Designing a nanobody against the DUF4926 domain-containing protein of Massilia sp. CF038

The target, the DUF4926 domain-containing protein: MVDPKIKLYDAVRIKGLSQPHVFESDCFNMRQPRVGDVAYVIEIYEGPPGYELECSGENGITEWLLAFSPEEVELEKVAGSANG

The starting nanobody, numbered sequentially along its chain: QVQLVESGGGLVQAGGSLRLSCVVSGSISGGYVVGWYRQAPGKQRELVAAISSVGLIRYVDSVKGRFTISKDNAKKTVYLQMNSLKPEDTADYFCNLIGLMDRDLSVWGQGTQVTVSS

This is the structural model for those sequences.
Amino acid sequence: MVDPKIKLYDAVRIKGLSQPHVFESDCFNMRQPRVGDVAYVIEIYEGPPGYELECSGENGITEWLLAFSPEEVELEKVAGSANG
Amino acid sequence: QVQLVESGGGLVQAGGSLRLSCVVSGSISGGYVVGWYRQAPGKQRELVAAISSVGLIRYVDSVKGRFTISKDNAKKTVYLQMNSLKPEDTADYFCNLIGLMDRDLSVWGQGTQVTVSS
């Protein structure tokens, strides 16, 4: 079940990853996610529940775009996120 | 089940244009990414451009400013507009769809050939 306090377009920090994926480079994935990454919530899914997260580098280029079930990821809202 | 059908390839002179289409059939739960890839003879298949279901877009450097990826959700179609074509763009072009929530969803089309003559 997704955390109801996390809203679309919030900035979130990855605090934990429960089942790390074997990395495969693809369209938007230049590297695997890491604990400590800051990402944006670009979609929240309900059936099944999940977060679509996008992490960009300093140059604005997407480093990874992945969806996680709530069980796979521990998230913390970053201070200064939009109204949430 | 999800299927992809490419079209729009052909023979074109250098400097010319083509528009490729990738028609998506079937139902997809959750988010997805559609990528256009190309493969020249004797080379590995390489990404050209990608678009996510929410509209994030990426291009590789060699096509920036010349190619445009877009989608029409009503027609379930992803387009690749290719302008200022060069002989090095000659390749078999494939679209691929990857599910974001459905990680087992990965589908390739059969490809459409683009040949750019000088």

All structures and outcomes here come from computation rather than measurement.

Does S52D, in CDR2, hurt the nanobody's binding?

Prediction: No, binding is essentially unchanged. Ser52 grazes target Phe28 and Leu65. Aspartate rests against Leu65 but brings its negative charge near target Glu52, effects that may offset each other. The starting design remains the current lead.

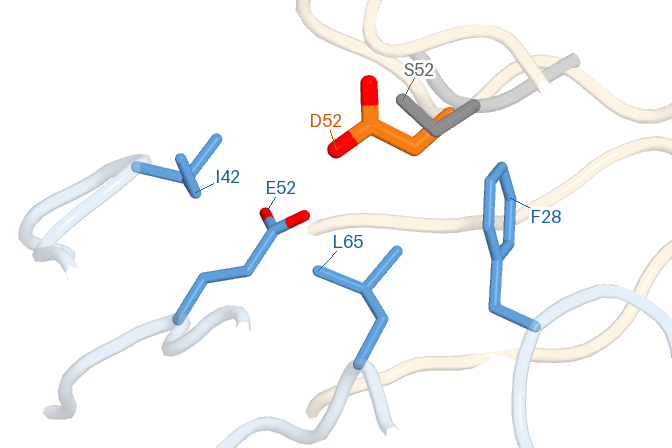
S52D near target Phe28, Ile42, Glu52 and Leu65, with the old side chain gray, the new one orange and the target's residues blue. Dashes in these pictures mark polar contacts in a single prediction; only those that persist from model to model count as bonds in the text.

Is the effect of I98K, in CDR3, on affinity positive, negative or null?

Prediction: Positive. Ile98 lays a hydrocarbon side chain against the charged Asp26 of the target. Lysine forms a salt bridge with it, probably a better match for an acidic neighbor. This mutant becomes the current lead.

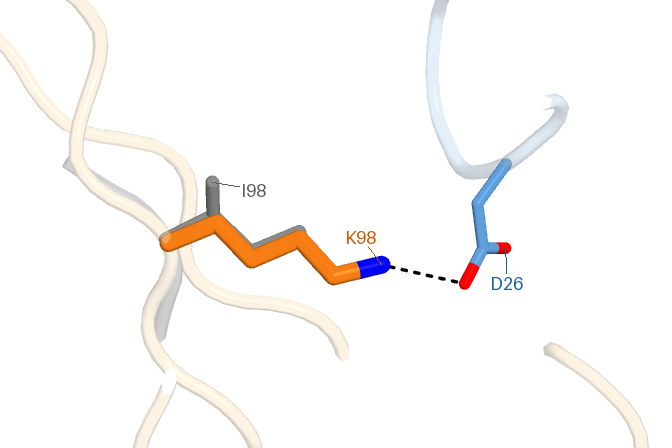
I98K beside target Asp26.

Does M101L+D102N, in CDR3, give better affinity than the current lead has?

Prediction: Yes, better affinity. Met101 lies against target Tyr45, Gly50 and Ala67. Leucine keeps these and adds Pro48, Phe68 and Ser69, while binder Arg103 picks up a hydrogen bond to target His21. Binder residue 102 has no lasting contact in either form. The fit of the branched leucine is a plausible cause, but the mutations are not tested separately. Both are carried forward.

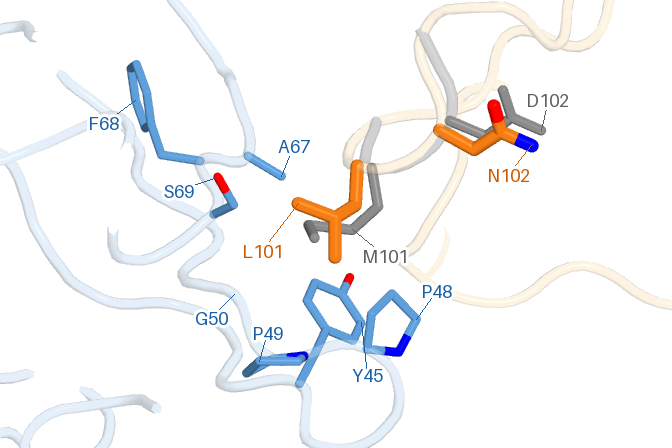
M101L+D102N with target Tyr45, Pro48 to Gly50 and Ala67 to Ser69.

Does S29L+L101Y, in CDR1 and CDR3, make the nanobody bind better?

Prediction: No, it binds far worse. Leu29 gives up serine's light touch on target Gly47 and Pro48. Tyr101 hydrogen-bonds to the backbone of target Pro48 and Pro49 but leaves Phe68 and Ser69, and binder Arg103 loses its bond to target His21. This mutant alone cannot divide the blame.

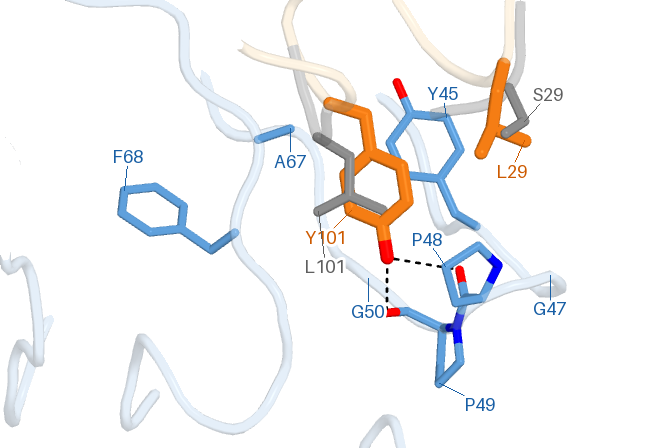
S29L+L101Y with target Tyr45, Gly47 to Gly50, Ala67 and Phe68.

How does G31L, in CDR1, change binding?

Prediction: It erodes binding severely. Gly31 only brushes target Tyr45, and with leucine the nanobody cannot be placed reliably on the target. There may be no room for a side chain, or the loop may need glycine's backbone flexibility.

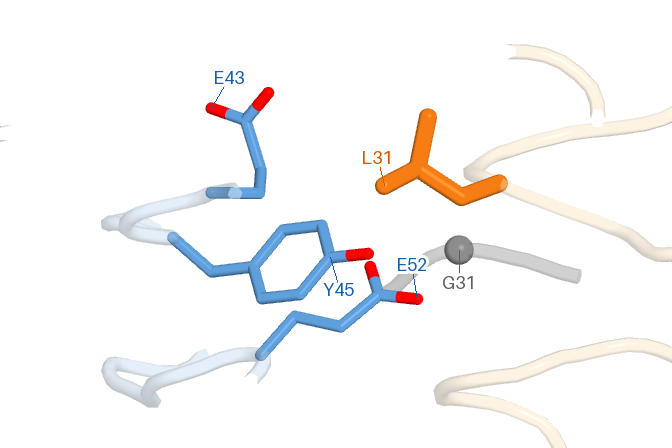
G31L near target Glu43, Tyr45 and Glu52.

Does V54R+L101W, in CDR2 and CDR3, hurt binding?

Prediction: Yes, badly. Arg54 keeps valine's contact with target Ile42 and adds a hydrogen bond to Tyr9 and a salt bridge with Glu43. Trp101 retains leucine's partners and adds target Pro49. These richer contacts do not explain the loss. Tryptophan may be too bulky, though neither mutation is tested alone.

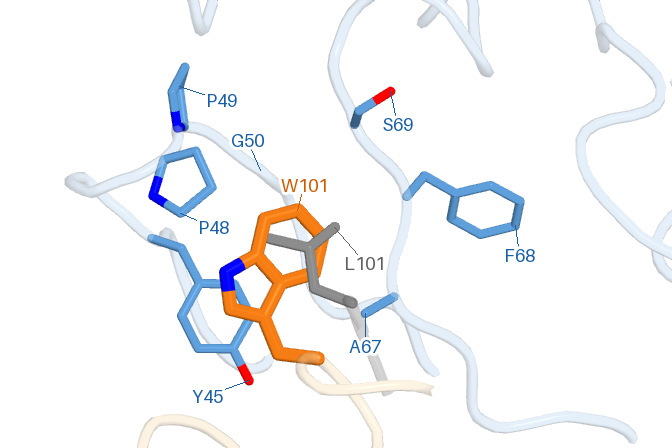
L101W with target Tyr45, Pro48 to Gly50 and Ala67 to Ser69.

Is the effect of A50D, in CDR2, positive, negative or null?

Prediction: Strongly negative. Ala50 nestles against target Cys27 and Phe28, and aspartate keeps only Phe28. Binder Val33 also loses target Cys27, and binder Leu56 loses target Phe28 and Glu54. A larger, charged group probably disrupts this snug nonpolar patch.

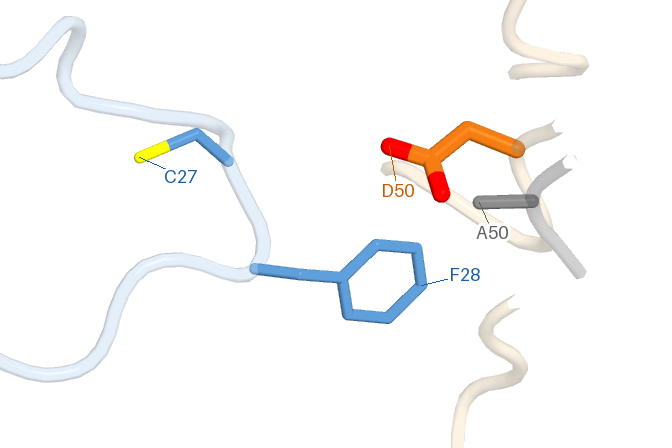
A50D beside target Cys27 and Phe28.

Does L100G, in CDR3, improve on the current lead's affinity?

Prediction: No, affinity is far poorer. Leu100 leans on target Glu52, whereas glycine merely skims target Ala67, and binder Leu56 loses target Glu54. Removing the side chain probably leaves a gap and loosens the loop.

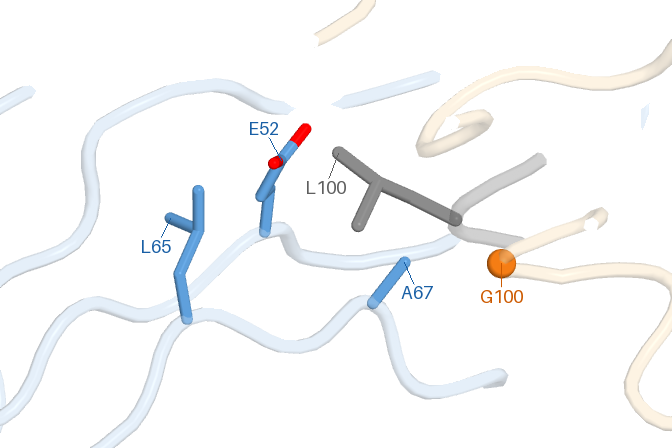
L100G with target Glu52, Leu65 and Ala67.

Does G35M, in CDR1, make the nanobody bind better?

Prediction: No, it binds worse. Gly35 lies just within reach of target Cys27. Methionine finds no stable partner, and binder Val33 loses its own contact with that cysteine, suggesting that the added bulk disturbs its neighbors.

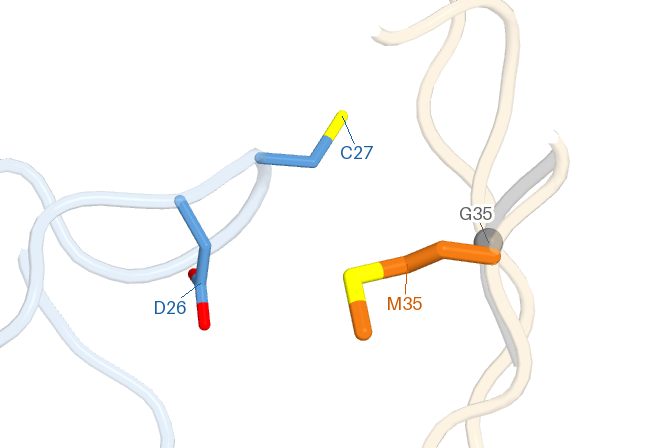
G35M near target Asp26 and Cys27.

How does L101Y on its own change binding?

Prediction: It weakens binding greatly. Tyrosine keeps target Pro48 and Ala67 and hydrogen-bonds to the backbone of Pro49, but gives up Tyr45, Gly50, Phe68 and Ser69. A new hydrogen bond seems a poor trade for leucine's broad fit, and the damage does not require S29L.

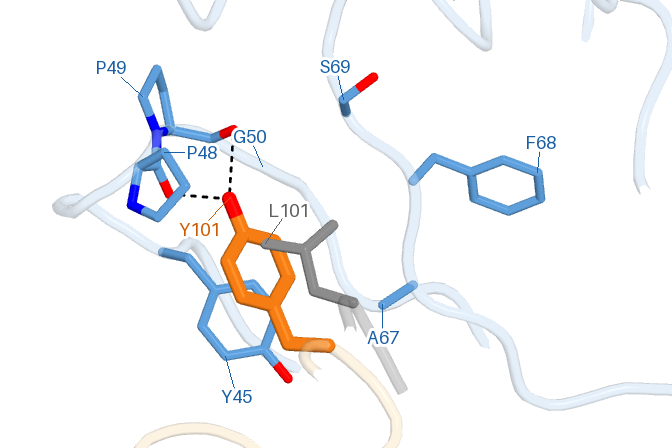
L101Y with target Tyr45, Pro48 to Gly50 and Ala67 to Ser69.

Does L101A hurt binding?

Prediction: Yes, it does. Of leucine's partners on the target, alanine reaches only Tyr45. It probably underfills the site, although that costs less than introducing tyrosine's ring.

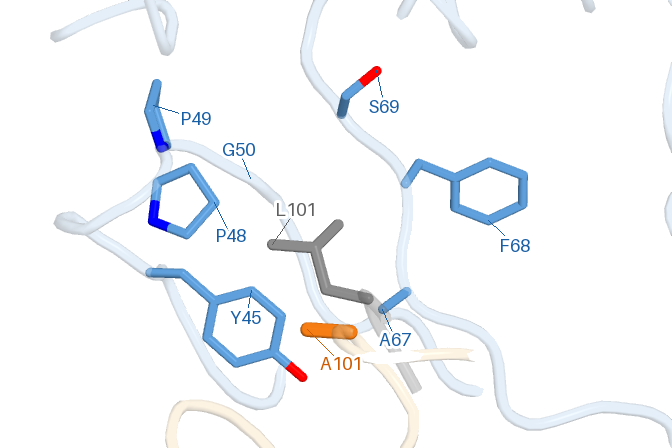
L101A with target Tyr45, Pro48 to Gly50 and Ala67 to Ser69.

Is the effect of G31Q, in CDR1, positive, negative or null?

Prediction: Strongly negative. Replacing the glycine beside target Tyr45 again leaves no trustworthy model of the complex. Polar glutamine fares like nonpolar leucine, which points to size or backbone shape as the problem.

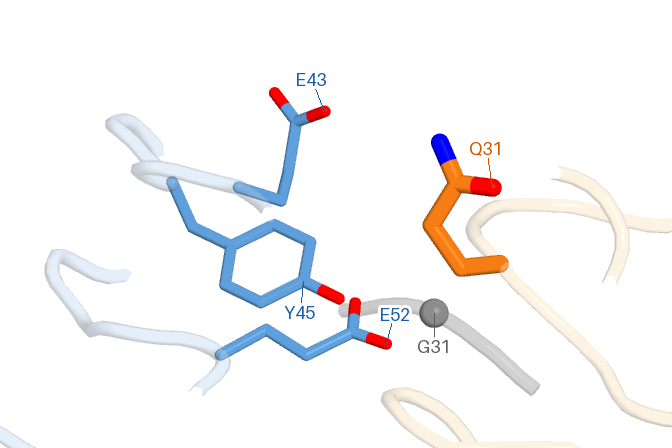
G31Q near target Glu43, Tyr45 and Glu52.

Does G30S, in CDR1, give better affinity than the current lead has?

Prediction: No, poorer affinity. Gly30 lightly touches target Tyr45 and Ala67. Serine settles against Tyr45, while binder Leu101 slips off target Pro48 and Gly50. The two loops seem to influence each other, but that shift need not be the cause.

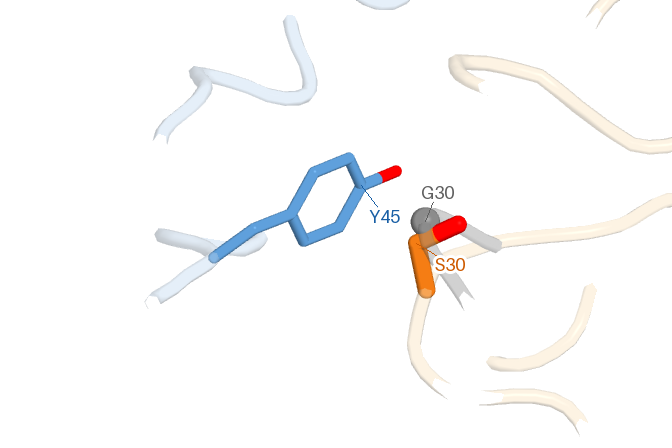
G30S beside target Tyr45.

Does L101M+R103P, in CDR3, make the nanobody bind better?

Prediction: No, it binds far worse. Methionine drops target Pro48, Phe68 and Ser69. Proline forfeits all of Arg103's contacts, including hydrogen bonds to target His21 and the Ala67 backbone and a salt bridge with target Glu72. Losing this polar anchor is probably costly, though both mutations may contribute.

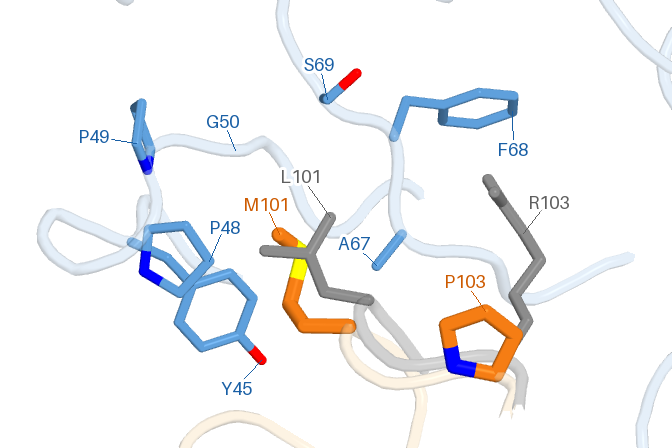
L101M+R103P with target Tyr45, Pro48 to Gly50 and Ala67 to Ser69.

How does S52N, in CDR2, change binding?

Prediction: It erodes binding sharply. Asparagine trades serine's faint contacts with target Phe28 and Leu65 for a hydrogen bond to target Glu52. Meanwhile binder Val33, Leu56 and Leu101 lose target Cys27, Glu54 and Ser69, respectively. The new bond may pull the interface out of line, since size alone cannot explain why aspartate is tolerated.

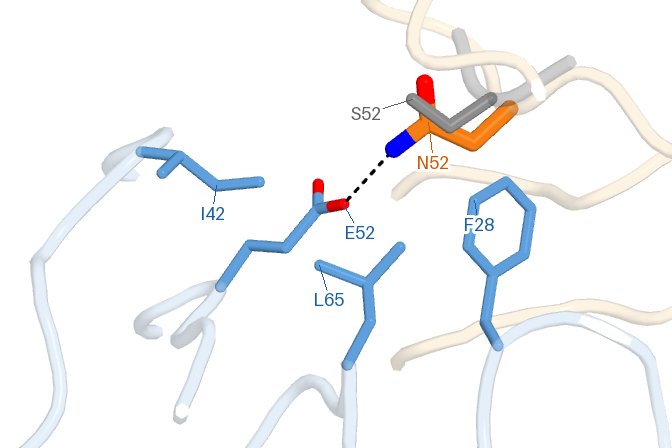
S52N near target Phe28, Ile42, Glu52 and Leu65.

Does G30I, in CDR1, hurt binding?

Prediction: No, binding is essentially unchanged, and the current lead stays. Isoleucine rests on target Tyr45, binder Leu101 loses target Pro48 and Gly50, and binder Arg103 loses its bond to target His21. The contacts resemble those of G30S and do not explain the different outcome.

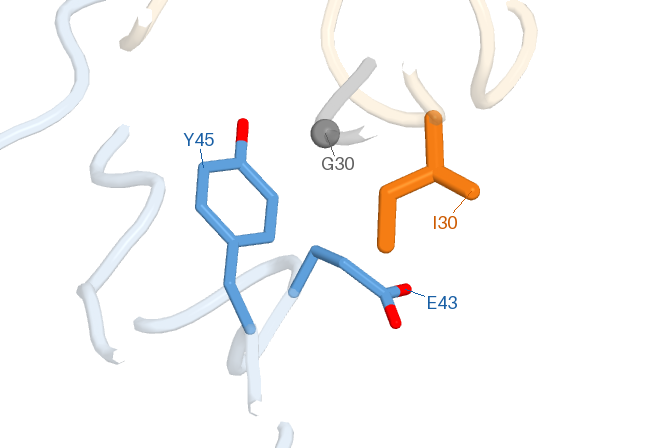
G30I near target Glu43 and Tyr45, with the old binder laid onto the new pose.

Is the effect of A50M, in CDR2, positive, negative or null?

Prediction: Strongly negative. Like alanine, methionine touches target Cys27 and Phe28, but binder Val33, Val54 and Leu56 lose target Cys27, Ile42 and Glu54, respectively. Together with A50D, this suggests that a larger side chain wedges the surfaces apart, charged or not.

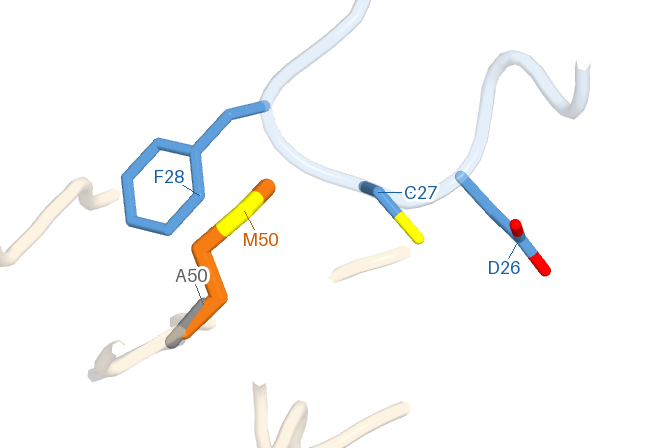
A50M beside target Asp26, Cys27 and Phe28.

Does V54K, in CDR2, improve on the current lead's affinity?

Prediction: Yes, affinity is better. Lysine preserves valine's contact with target Ile42, then lies along Glu43 and forms a salt bridge with it. That pairing apparently outweighs binder Leu101 losing target Ser69 and binder Arg103 losing its bond to target His21. It also hints that tryptophan is the trouble in V54R+L101W, although arginine and lysine can behave differently. V54K is kept.

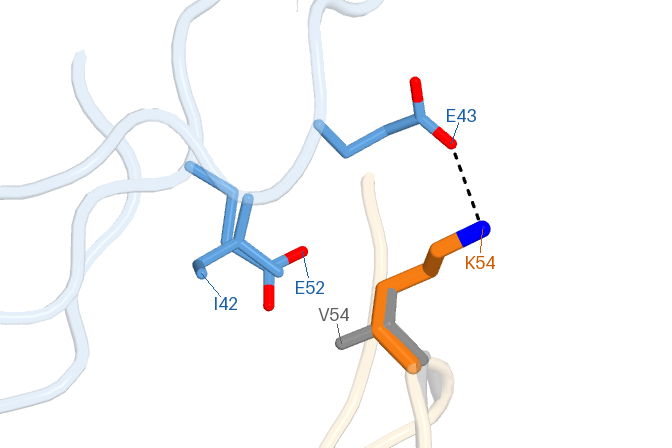
V54K with target Ile42, Glu43 and Glu52.

The best design overall is V54K+I98K+M101L+D102N. Its interface is modelled with confidence, and it is predicted to bind far better than the starting nanobody.

Its sequence: QVQLVESGGGLVQAGGSLRLSCVVSGSISGGYVVGWYRQAPGKQRELVAAISSKGLIRYVDSVKGRFTISKDNAKKTVYLQMNSLKPEDTADYFCNLKGLLNRDLSVWGQGTQVTVSS

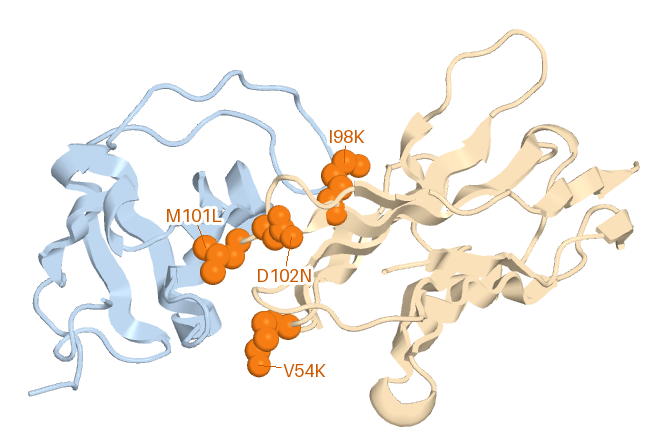
The whole final complex, with the target pale blue, the binder pale orange and the side chains that differ from the start as orange spheres.

What does this target want from a binder? The predictions favor positive side chains facing its acidic residues: binder Lys54 with target Glu43, Lys98 with Asp26, and Arg103 with Glu72. Each lysine helps as a single mutation, while the case for arginine rests on its contacts and a double mutant.

They also favor close nonpolar packing. Binder Val33, Leu47, Ala50, Leu56 and Arg58 gather around target Cys27 and Phe28, with hydrogen bonds from binder Arg58 to the Cys27 backbone and from binder Tyr37 to target Asp26. In CDR3, Leu100 covers target Glu52, and a medium-sized aliphatic side chain such as Leu101 suits the surface formed by target Tyr45, Pro48, Gly50, Ala67 and Phe68.

On the binder, the predictions argue against enlarging Gly31, Gly35 or Ala50, trimming Leu100 or Leu101, placing an aromatic ring at 101, or using serine at 30 or asparagine at 52. They favor a new contact when it leaves the surrounding fit largely intact.